Reading a Binder Interface: Substitutions Against a Phage Head Morphogenesis Domain Protein

Target, a phage head morphogenesis domain-containing protein (possibly one domain of it): MEITLESIAPNASLTKWYREQMQGMMDEMRSDLIQDVVKPMRSEIAMDGILDWMGHVIDGLVSRWQDRLDKLSTQVAQEVVGKAKTNYDKRLLGILRKRGFTVNFRPTKYMEDQAQIALGENVALIKSIGNEYLDKVRSAVWRSVKNGYDVESLIKQLKEIDGVTDRRAKNIAKDQTAKLNQAFENARAEELGITEAYWLHSHAGKTFRQSHVKANGTRFNIKEGLFLDGKWTNTGIEINCRCRKKLIIEIPESMA
Starting binder, a minibinder of 64 residues: DDDDNIRYVIEFEASEEDDDIYLVKATATENGKIIFERSIEKKMTMKEAFQLALSLMAELMKWR

The site on the target combines several surfaces. A strand running through Phe101, Thr102, Val103 and Asn104 offers an exposed edge, with Gly100 just before it and Phe105 and Arg106 just after. Beside it lie the end of a helix (Glu190, Glu191, Leu192), a second strand (Ile249, Glu250, Ile251) and a loop containing Pro252 and Ser254. Met1 sits at the margin. The surface is therefore largely greasy, with charge at its rim.

The starting binder meets this site with one strand and one helix. Its strand residues Ile10 and Phe12 pair through their backbones with the target's Gly100, Thr102 and Asn104. Its helix lays Met46, Phe50, Leu54 and Met57 over the greasy patch, and Asp19, in a loop, forms a salt bridge with the target's Arg106.

All the structures here are computer models, and every effect on binding is a prediction computed from those models, not a laboratory measurement. Each design is compared with the parent, meaning the best design so far. Whether any of them binds in reality is unknown.

1. Is the Leu54 to Ala, Ser55 to Tyr variant predicted to be the better binder here? Both positions are on the binder's helix. In the parent, Leu54 packs against the target's Phe101 and Ile249, while Ser55 only comes near Pro252.
Prediction: No, predicted worse, so the parent stays. Ala54 keeps Phe101 but loses Ile249. Tyr55 reaches across Pro252, Glu253, Ser254 and Met255, yet binder residues Glu13, Met61 and Lys62 lose contacts elsewhere. A likely reason is that alanine is too small to fill leucine's place, though the pair cannot be separated here.

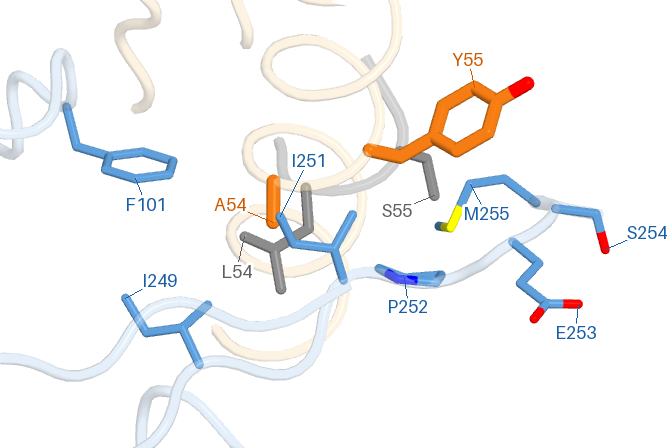
Close-up of Leu54 to Ala and Ser55 to Tyr, with the old side chains in gray, the new ones in orange, and the target's Phe101, Ile249, Ile251, Pro252, Glu253, Ser254 and Met255 in blue. The close-ups each come from a single predicted structure, whose polar contacts are dashed; the text goes by what most predictions agree on, which may be fewer bonds.

2. Would Ile10 to Val with Met57 to Phe disrupt binding to the target? Ile10, on the binder's strand, pairs through its backbone with the target's Gly100 and Thr102 and rests its side chain on Phe101. Met57, on the helix, packs on Gly100 and Phe101.
Prediction: No, binding looks undisturbed, and with no gain the parent is kept. Val10 keeps the backbone pairing but no longer packs on Phe101. Phe57 still covers Phe101 and adds Ile251. Both new side chains remain nonpolar, which probably explains the small net effect.

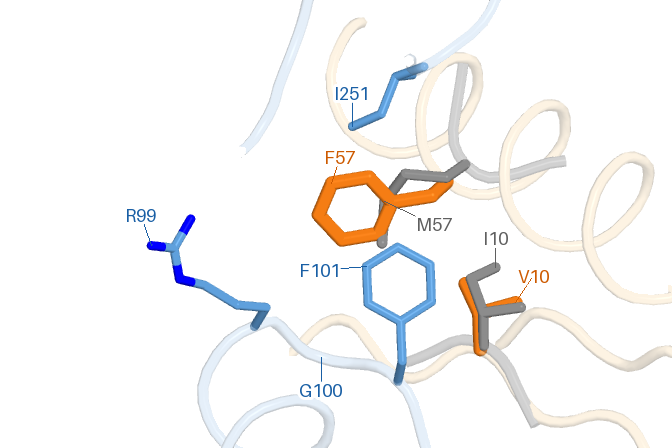
Close-up of Ile10 to Val and Met57 to Phe, with the target's Arg99, Gly100, Phe101 and Ile251.

3. Predict the direction in which Ile10 to Val with Glu11 to Thr shifts affinity for the target. Both substitutions are on the binder's strand. Ile10 has the contacts just described, and its neighbor Glu11 packs on the target's Thr102.
Prediction: Neither direction; affinity is likely unchanged, and the parent remains. Val10 retains both its backbone hydrogen bonds and its packing on Phe101, and Thr11 still lies against Thr102. Since the old contacts survive, a level result is unsurprising. Glu11 has no charged partner in the model, so losing its charge seems to cost little.

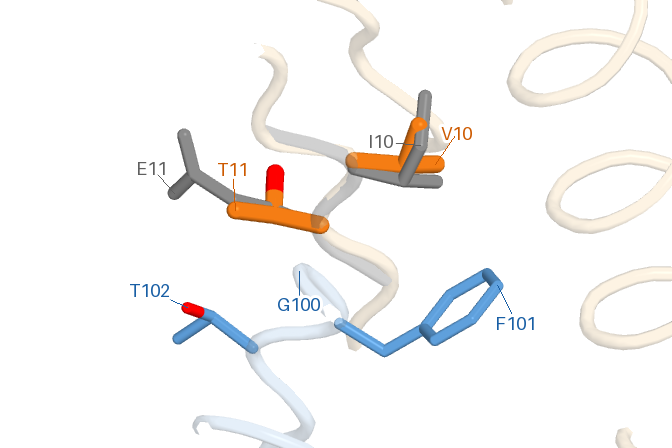
Close-up of Ile10 to Val and Glu11 to Thr, with the target's Gly100, Phe101 and Thr102.

4. Weaker or stronger: the binder with Phe12 to Met and Ala58 to Leu? Phe12, on the strand, pairs through its backbone with the target's Thr102 and Asn104 and packs its ring on Val103 and Leu192. Ala58, on the helix, sits close to Ile251 and Pro252 without really pressing on them.
Prediction: Neither, and the parent is unchanged. Met12 keeps the backbone pairing but drops the side-chain packing, while Leu58 finds the target's Glu253. Binder residue Ser55 gains Met255, whereas Glu11 and Lys62 lose their contacts. Gains and losses may offset each other, but the two substitutions cannot be judged separately.

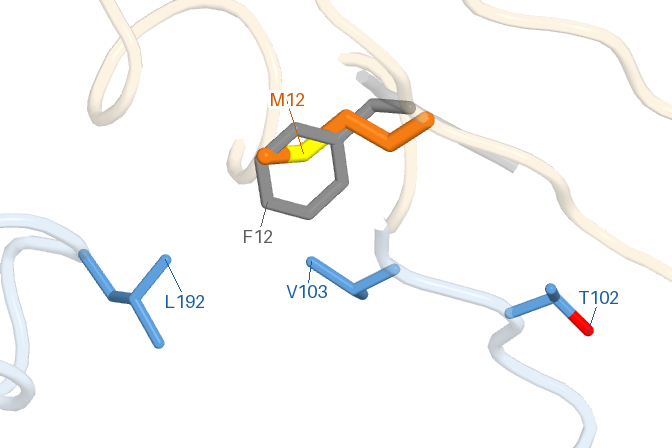
Close-up of Phe12 to Met, with the target's Thr102, Val103 and Leu192.

5. Is the Ser15 to Met, Phe50 to Val variant predicted to be the better binder here? Ser15 lies in a loop of the binder, near the target's Arg106 but hardly engaging it. Phe50 is in the middle of the helix, packed on Leu192, Ile194 and Ile249.
Prediction: No, predicted far worse, and the parent holds. The model places this variant too uncertainly for its new contacts to be read. One plausible cause is the loss of the large aromatic ring at 50, since valine fills much less space, but Met15 could also contribute.

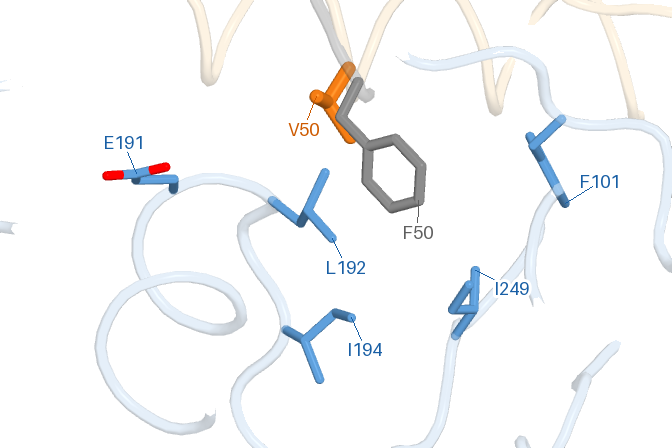
Close-up of Phe50 to Val, with the target's Phe101, Glu191, Leu192, Ile194 and Ile249.

6. Would Ala14 to Arg with Met57 to Ile disrupt binding to the target? Ala14, at the end of the binder's strand, packs against the target's Arg106. Met57 on the helix covers Gly100 and Phe101.
Prediction: Yes, binding is disrupted, and the parent carries on. The modelled placement is not dependable enough to list new contacts. Arg14 would put a positive charge beside the positively charged Arg106, a likely source of repulsion. How much Ile57 adds is unknown.

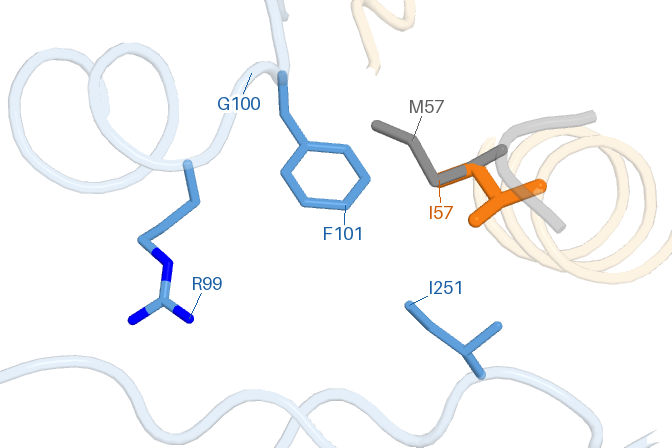
Close-up of Met57 to Ile, with the target's Arg99, Gly100, Phe101 and Ile251.

7. Predict the direction in which Glu11 to Leu with Met61 to His shifts affinity for the target. Glu11 on the strand packs on the target's Thr102, and Met61, near the end of the helix, packs on Met1.
Prediction: Neither direction; affinity is likely unchanged, so the parent is retained. Leu11 still touches Thr102 and His61 still touches Met1. Both positions appear to accept a change in polarity while keeping their neighbors, at least when changed together.

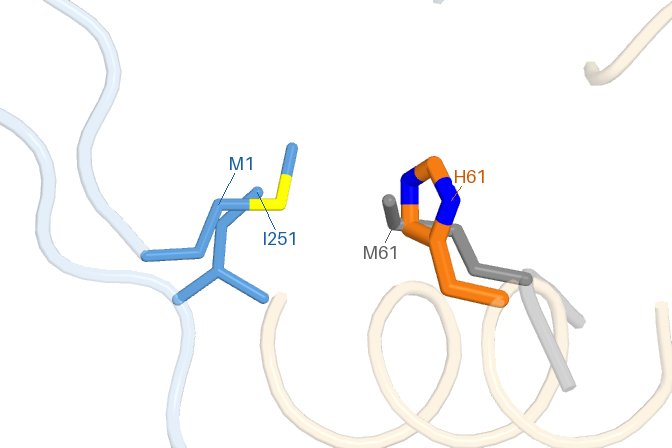
Close-up of Met61 to His, with the target's Met1 and Ile251.

8. Weaker or stronger: the binder with Ile10 to Val and Phe12 to Val? Both residues face the target from the binder's strand. Ile10 pairs with Gly100 and Thr102 and packs on Phe101; Phe12 pairs with Thr102 and Asn104 and packs on Val103 and Leu192.
Prediction: Stronger, by a large margin. Val10 and Val12 are carried forward in a new parent. All the backbone pairing survives, although Val12 gives up the packing of the old ring. On the helix, Phe50 now reaches the target's Phe101 and Val103, and Lys47 forms a salt bridge with Glu190. The smaller side chain at 12 may make room for Phe50, but the pair was tested together.

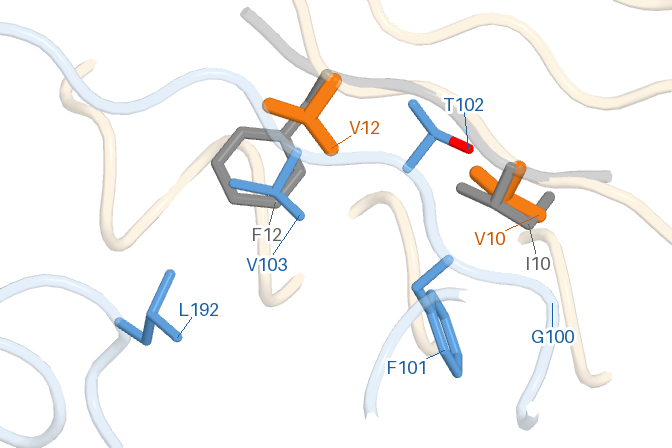
Close-up of Ile10 to Val and Phe12 to Val, with the target's Gly100, Phe101, Thr102, Val103 and Leu192.

9. Is the Glu13 to Arg, Ala53 to His variant predicted to be the better binder here? In the new parent, Glu13 on the strand lies loosely near the target's Asn104, and Ala53 on the helix packs on Phe101.
Prediction: No, predicted far worse; the parent with Val10 and Val12 stays. The model does not settle on a placement whose contacts can be trusted. Histidine is larger and more polar than alanine, which may suit the spot against Phe101 poorly. Arg13 could equally be to blame.

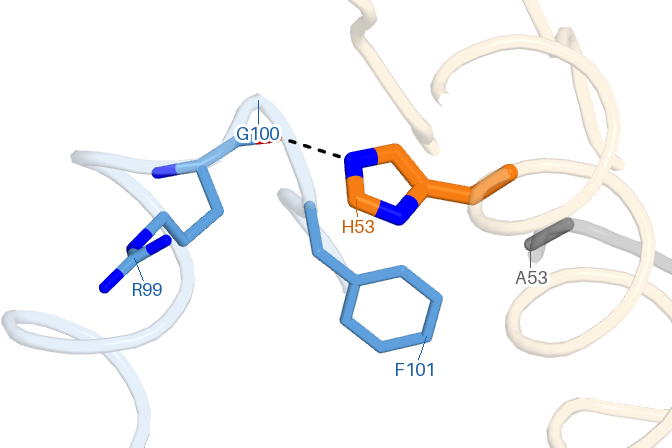
Close-up of Ala53 to His, with the target's Arg99, Gly100 and Phe101.

10. Would Ala14 to Ser with Lys47 to Arg disrupt binding to the target? Ala14 packs on the target's Arg106. Lys47, on the helix, forms a salt bridge with Glu190, hydrogen-bonds through its backbone to Glu191, and packs on Gly193.
Prediction: No, binding looks undisturbed, and the parent is not replaced. Ser14 makes a hydrogen bond to Arg106. Arg47 keeps the salt bridge and the backbone bond, and adds a side-chain hydrogen bond to the backbone of Glu190 and packing on Leu192. Keeping the positive charge at 47 probably preserves what matters there.

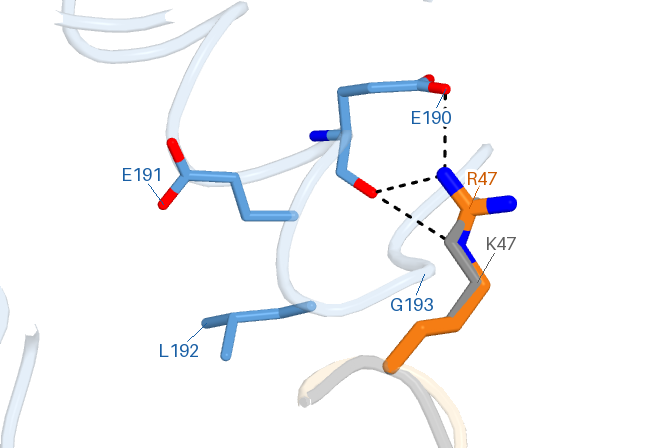
Close-up of Lys47 to Arg, with the target's Glu190, Glu191, Leu192 and Gly193.

11. Predict the direction in which Ala58 to Leu shifts affinity for the target. This substitution stands alone. Ala58, on the helix, sits near the target's Ile251 and Pro252 with little real contact.
Prediction: Downward; affinity likely drops, and the parent remains in place. Leu58 does pack on Ile251, and binder residue Leu54 joins it there. In exchange, Lys47 loses its salt bridge with Glu190 and Met61 loses Met1. The added bulk may shift the helix's fit, so that a local gain is paid for elsewhere.

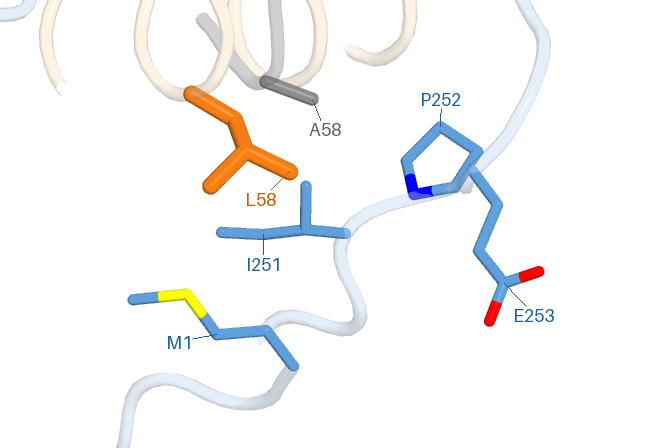
Close-up of Ala58 to Leu, with the target's Met1, Ile251, Pro252 and Glu253.

12. Weaker or stronger: the binder with Glu11 to Thr and Ser55 to Tyr? Glu11 on the strand packs on the target's Thr102. Ser55 on the helix only skirts Pro252.
Prediction: Stronger. Thr11 and Tyr55 join Val10 and Val12 in the new parent. Thr11 keeps the contact with Thr102, and Tyr55 now packs on Pro252. The broad aromatic side chain probably covers a surface that serine is too small to reach, though the gain belongs to the pair.

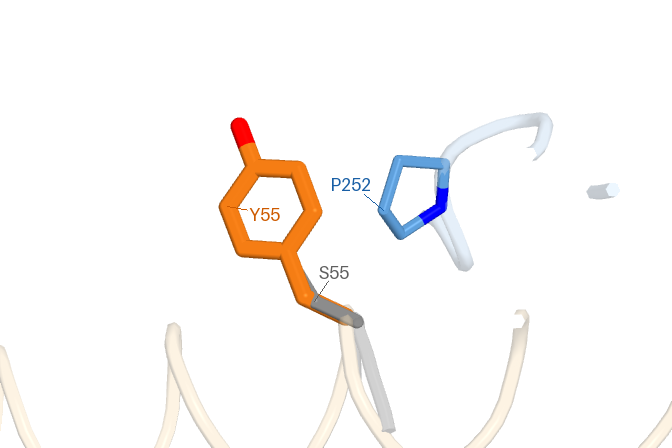
Close-up of Ser55 to Tyr, with the target's Pro252.

13. Is the Phe50 to Ile, Tyr55 to Gln variant predicted to be the better binder here? Both residues are on the helix. Phe50 packs on the target's Phe101, Val103, Leu192 and Ile249, and Tyr55 packs on Pro252.
Prediction: No, predicted far worse, so Phe50 and Tyr55 are kept in the parent. No reliable set of contacts emerges from the model. Isoleucine is greasy but smaller than phenylalanine and lacks its ring, so it may leave the patch underfilled. Gln55 also removes an aromatic group, and the two effects are mixed.

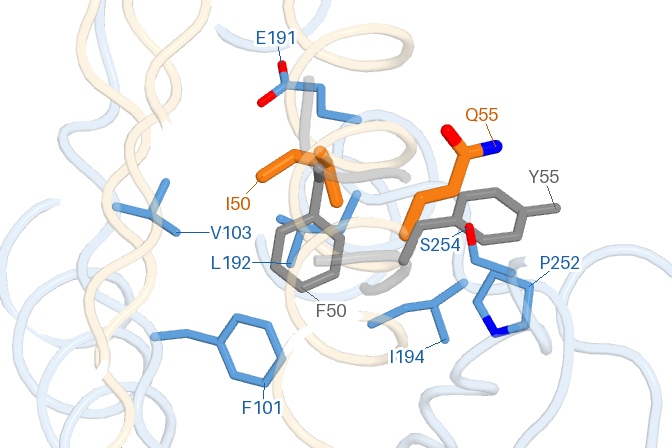
Close-up of Phe50 to Ile and Tyr55 to Gln, with the target's Phe101, Val103, Glu191, Leu192, Ile194, Pro252 and Ser254.

14. Would Phe50 to Leu disrupt binding to the target? Here position 50 changes alone. Phe50 touches the target's Phe101, Val103, Leu192 and Ile249.
Prediction: Yes, binding is disrupted, and severely; the parent is kept. Again the modelled position is too unsure for contacts to be described. Leucine is nonpolar, so greasiness alone does not seem to be enough. The size and aromatic character of phenylalanine are the likely difference.

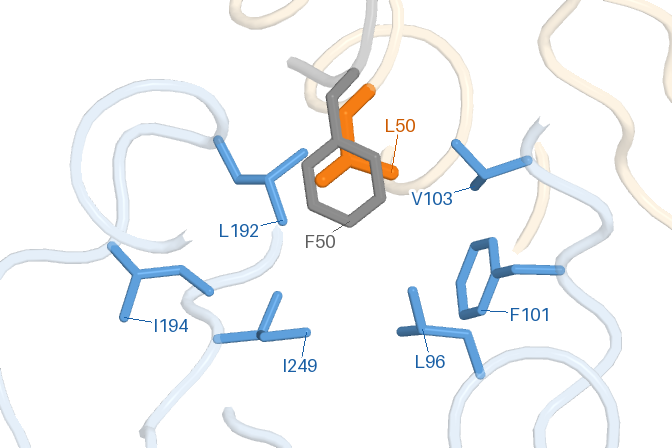
Close-up of Phe50 to Leu, with the target's Leu96, Phe101, Val103, Leu192, Ile194 and Ile249.

15. Predict the direction in which Lys62 to Ser shifts affinity for the target. Lys62, near the end of the helix, lies close to the target's Ser254 but holds it only weakly.
Prediction: Neither direction; affinity is likely unchanged, and the parent stays. Ser62 has no lasting contact with the target, while binder residue Asp19 packs on Arg106. Little was held at 62 to begin with, so little seems to be lost.

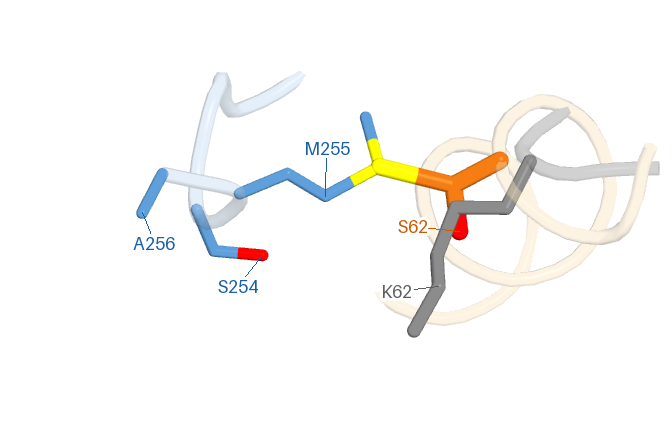
Close-up of Lys62 to Ser, with the target's Ser254, Met255 and Ala256.

16. Weaker or stronger: the binder with Tyr8 to Arg? Tyr8 is at the start of the binder's strand, at the edge of the site, with only a marginal approach to the target's Gly100.
Prediction: Stronger. Arg8 is added to the parent, alongside Val10, Thr11, Val12 and Tyr55. Yet Arg8 has the same marginal approach to Gly100 as Tyr8 did. The contacts do not explain the improvement.

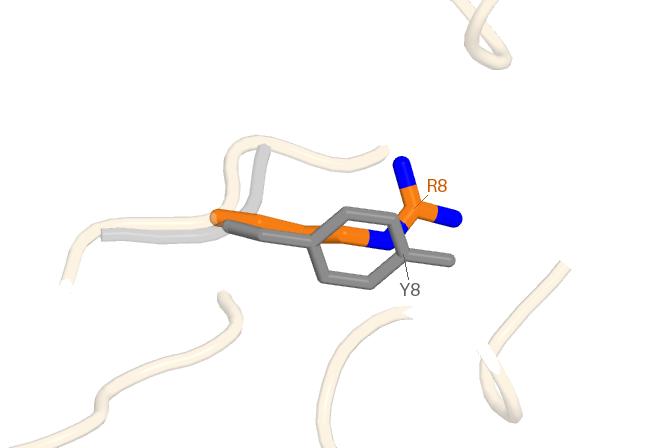
Close-up of Tyr8 to Arg, where no target residue is close enough to be drawn.

17. Is the Ala58 to Gly variant predicted to be the better binder here? Ala58 lies near the target's Ile251, Pro252 and Ser254, pressing firmly on none of them.
Prediction: No, predicted comparable, and the parent is unchanged. Gly58 stays near the same residues. Around it, Tyr55 loses its packing on Pro252, while Gln51 gains a side-chain hydrogen bond to the backbone of Leu192 and Lys62 packs on Ser254. Removing such a small side chain probably takes little from the interface directly.

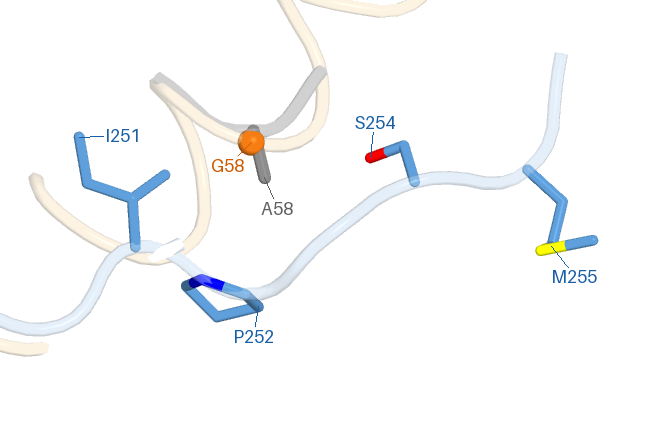
Close-up of Ala58 to Gly, with the target's Ile251, Pro252, Ser254 and Met255.

18. Would Met61 to Leu disrupt binding to the target? Met61, near the end of the helix, packs on the target's Met1 and Ile251.
Prediction: No, binding looks undisturbed, and the parent still stands. Leu61 keeps Ile251 but lets go of Met1. Another nonpolar side chain of similar size seems to serve almost as well, which suggests that the Met1 contact adds little.

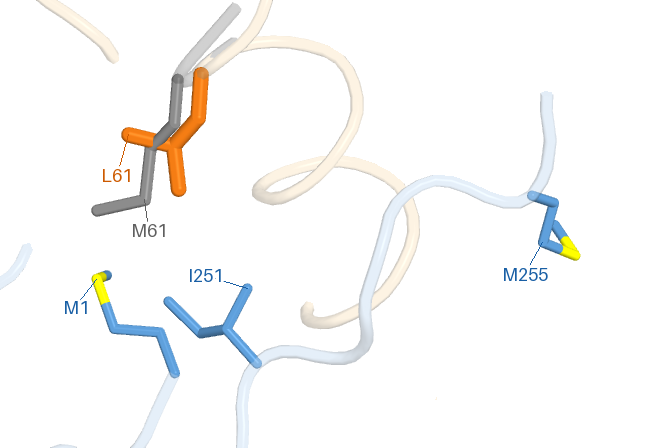
Close-up of Met61 to Leu, with the target's Met1, Ile251 and Met255.

The best design overall is therefore the parent formed at the Tyr8 to Arg step. It carries Arg8, Val10, Thr11, Val12 and Tyr55, and is predicted to bind far better than the starting binder.

Final binder: DDDDNIRRVVTVEASEEDDDIYLVKATATENGKIIFERSIEKKMTMKEAFQLALYLMAELMKWR

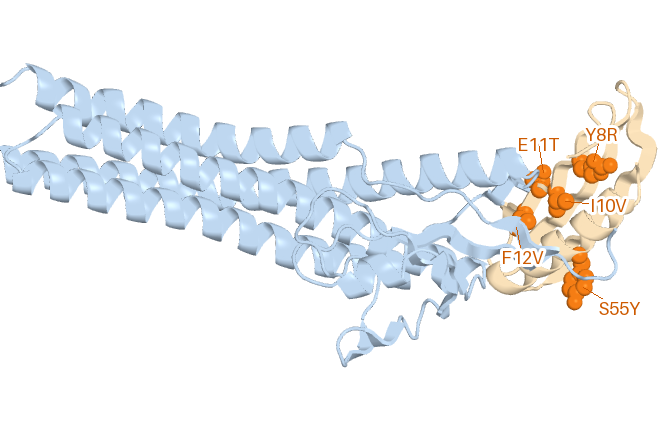
The whole final complex, with the target in pale blue, the binder in pale orange, and the side chains that differ from the start as orange spheres.

What this target wants from a binder

The predictions favor a strand that pairs along the target's Gly100, Thr102 and Asn104, backed by a helix over the greasy patch. On the strand, valine at 10 and 12 is the favored combination. Valine at 10 brought no gain when paired with other substitutions, so position 12 may matter more, but it was never tested alone. Position 11 tolerates glutamate, threonine or leucine.

Phe50 is the clearest anchor. Leucine alone is predicted to be far worse there, and valine and isoleucine fare just as badly in pairs. Keep the aromatic ring facing Phe101, Val103 and Leu192. Leu54 also looks worth keeping, though its only test came with a second substitution. Tyrosine at 55 can cover Pro252; it helped alongside Thr11 but not alongside Ala54.

Position 58 favors a small residue: glycine matches alanine, while leucine alone is predicted to be worse, although leucine paired with Met12 in the starting binder made no difference. At 57, methionine is a safe choice, phenylalanine appears tolerated, and isoleucine is in doubt because it was tested only with Arg14. Positions 61 and 62 look forgiving.

Charge matters at the rim. A positive residue at 47 suits the target's Glu190, and Asp19 suits Arg106. Near Arg106, a small residue at 14 is the safer choice, and arginine there is best avoided. Arginine at 13 and histidine at 53 failed together, so each remains suspect. Arginine at 8 is favored, for reasons the modelled contacts do not show.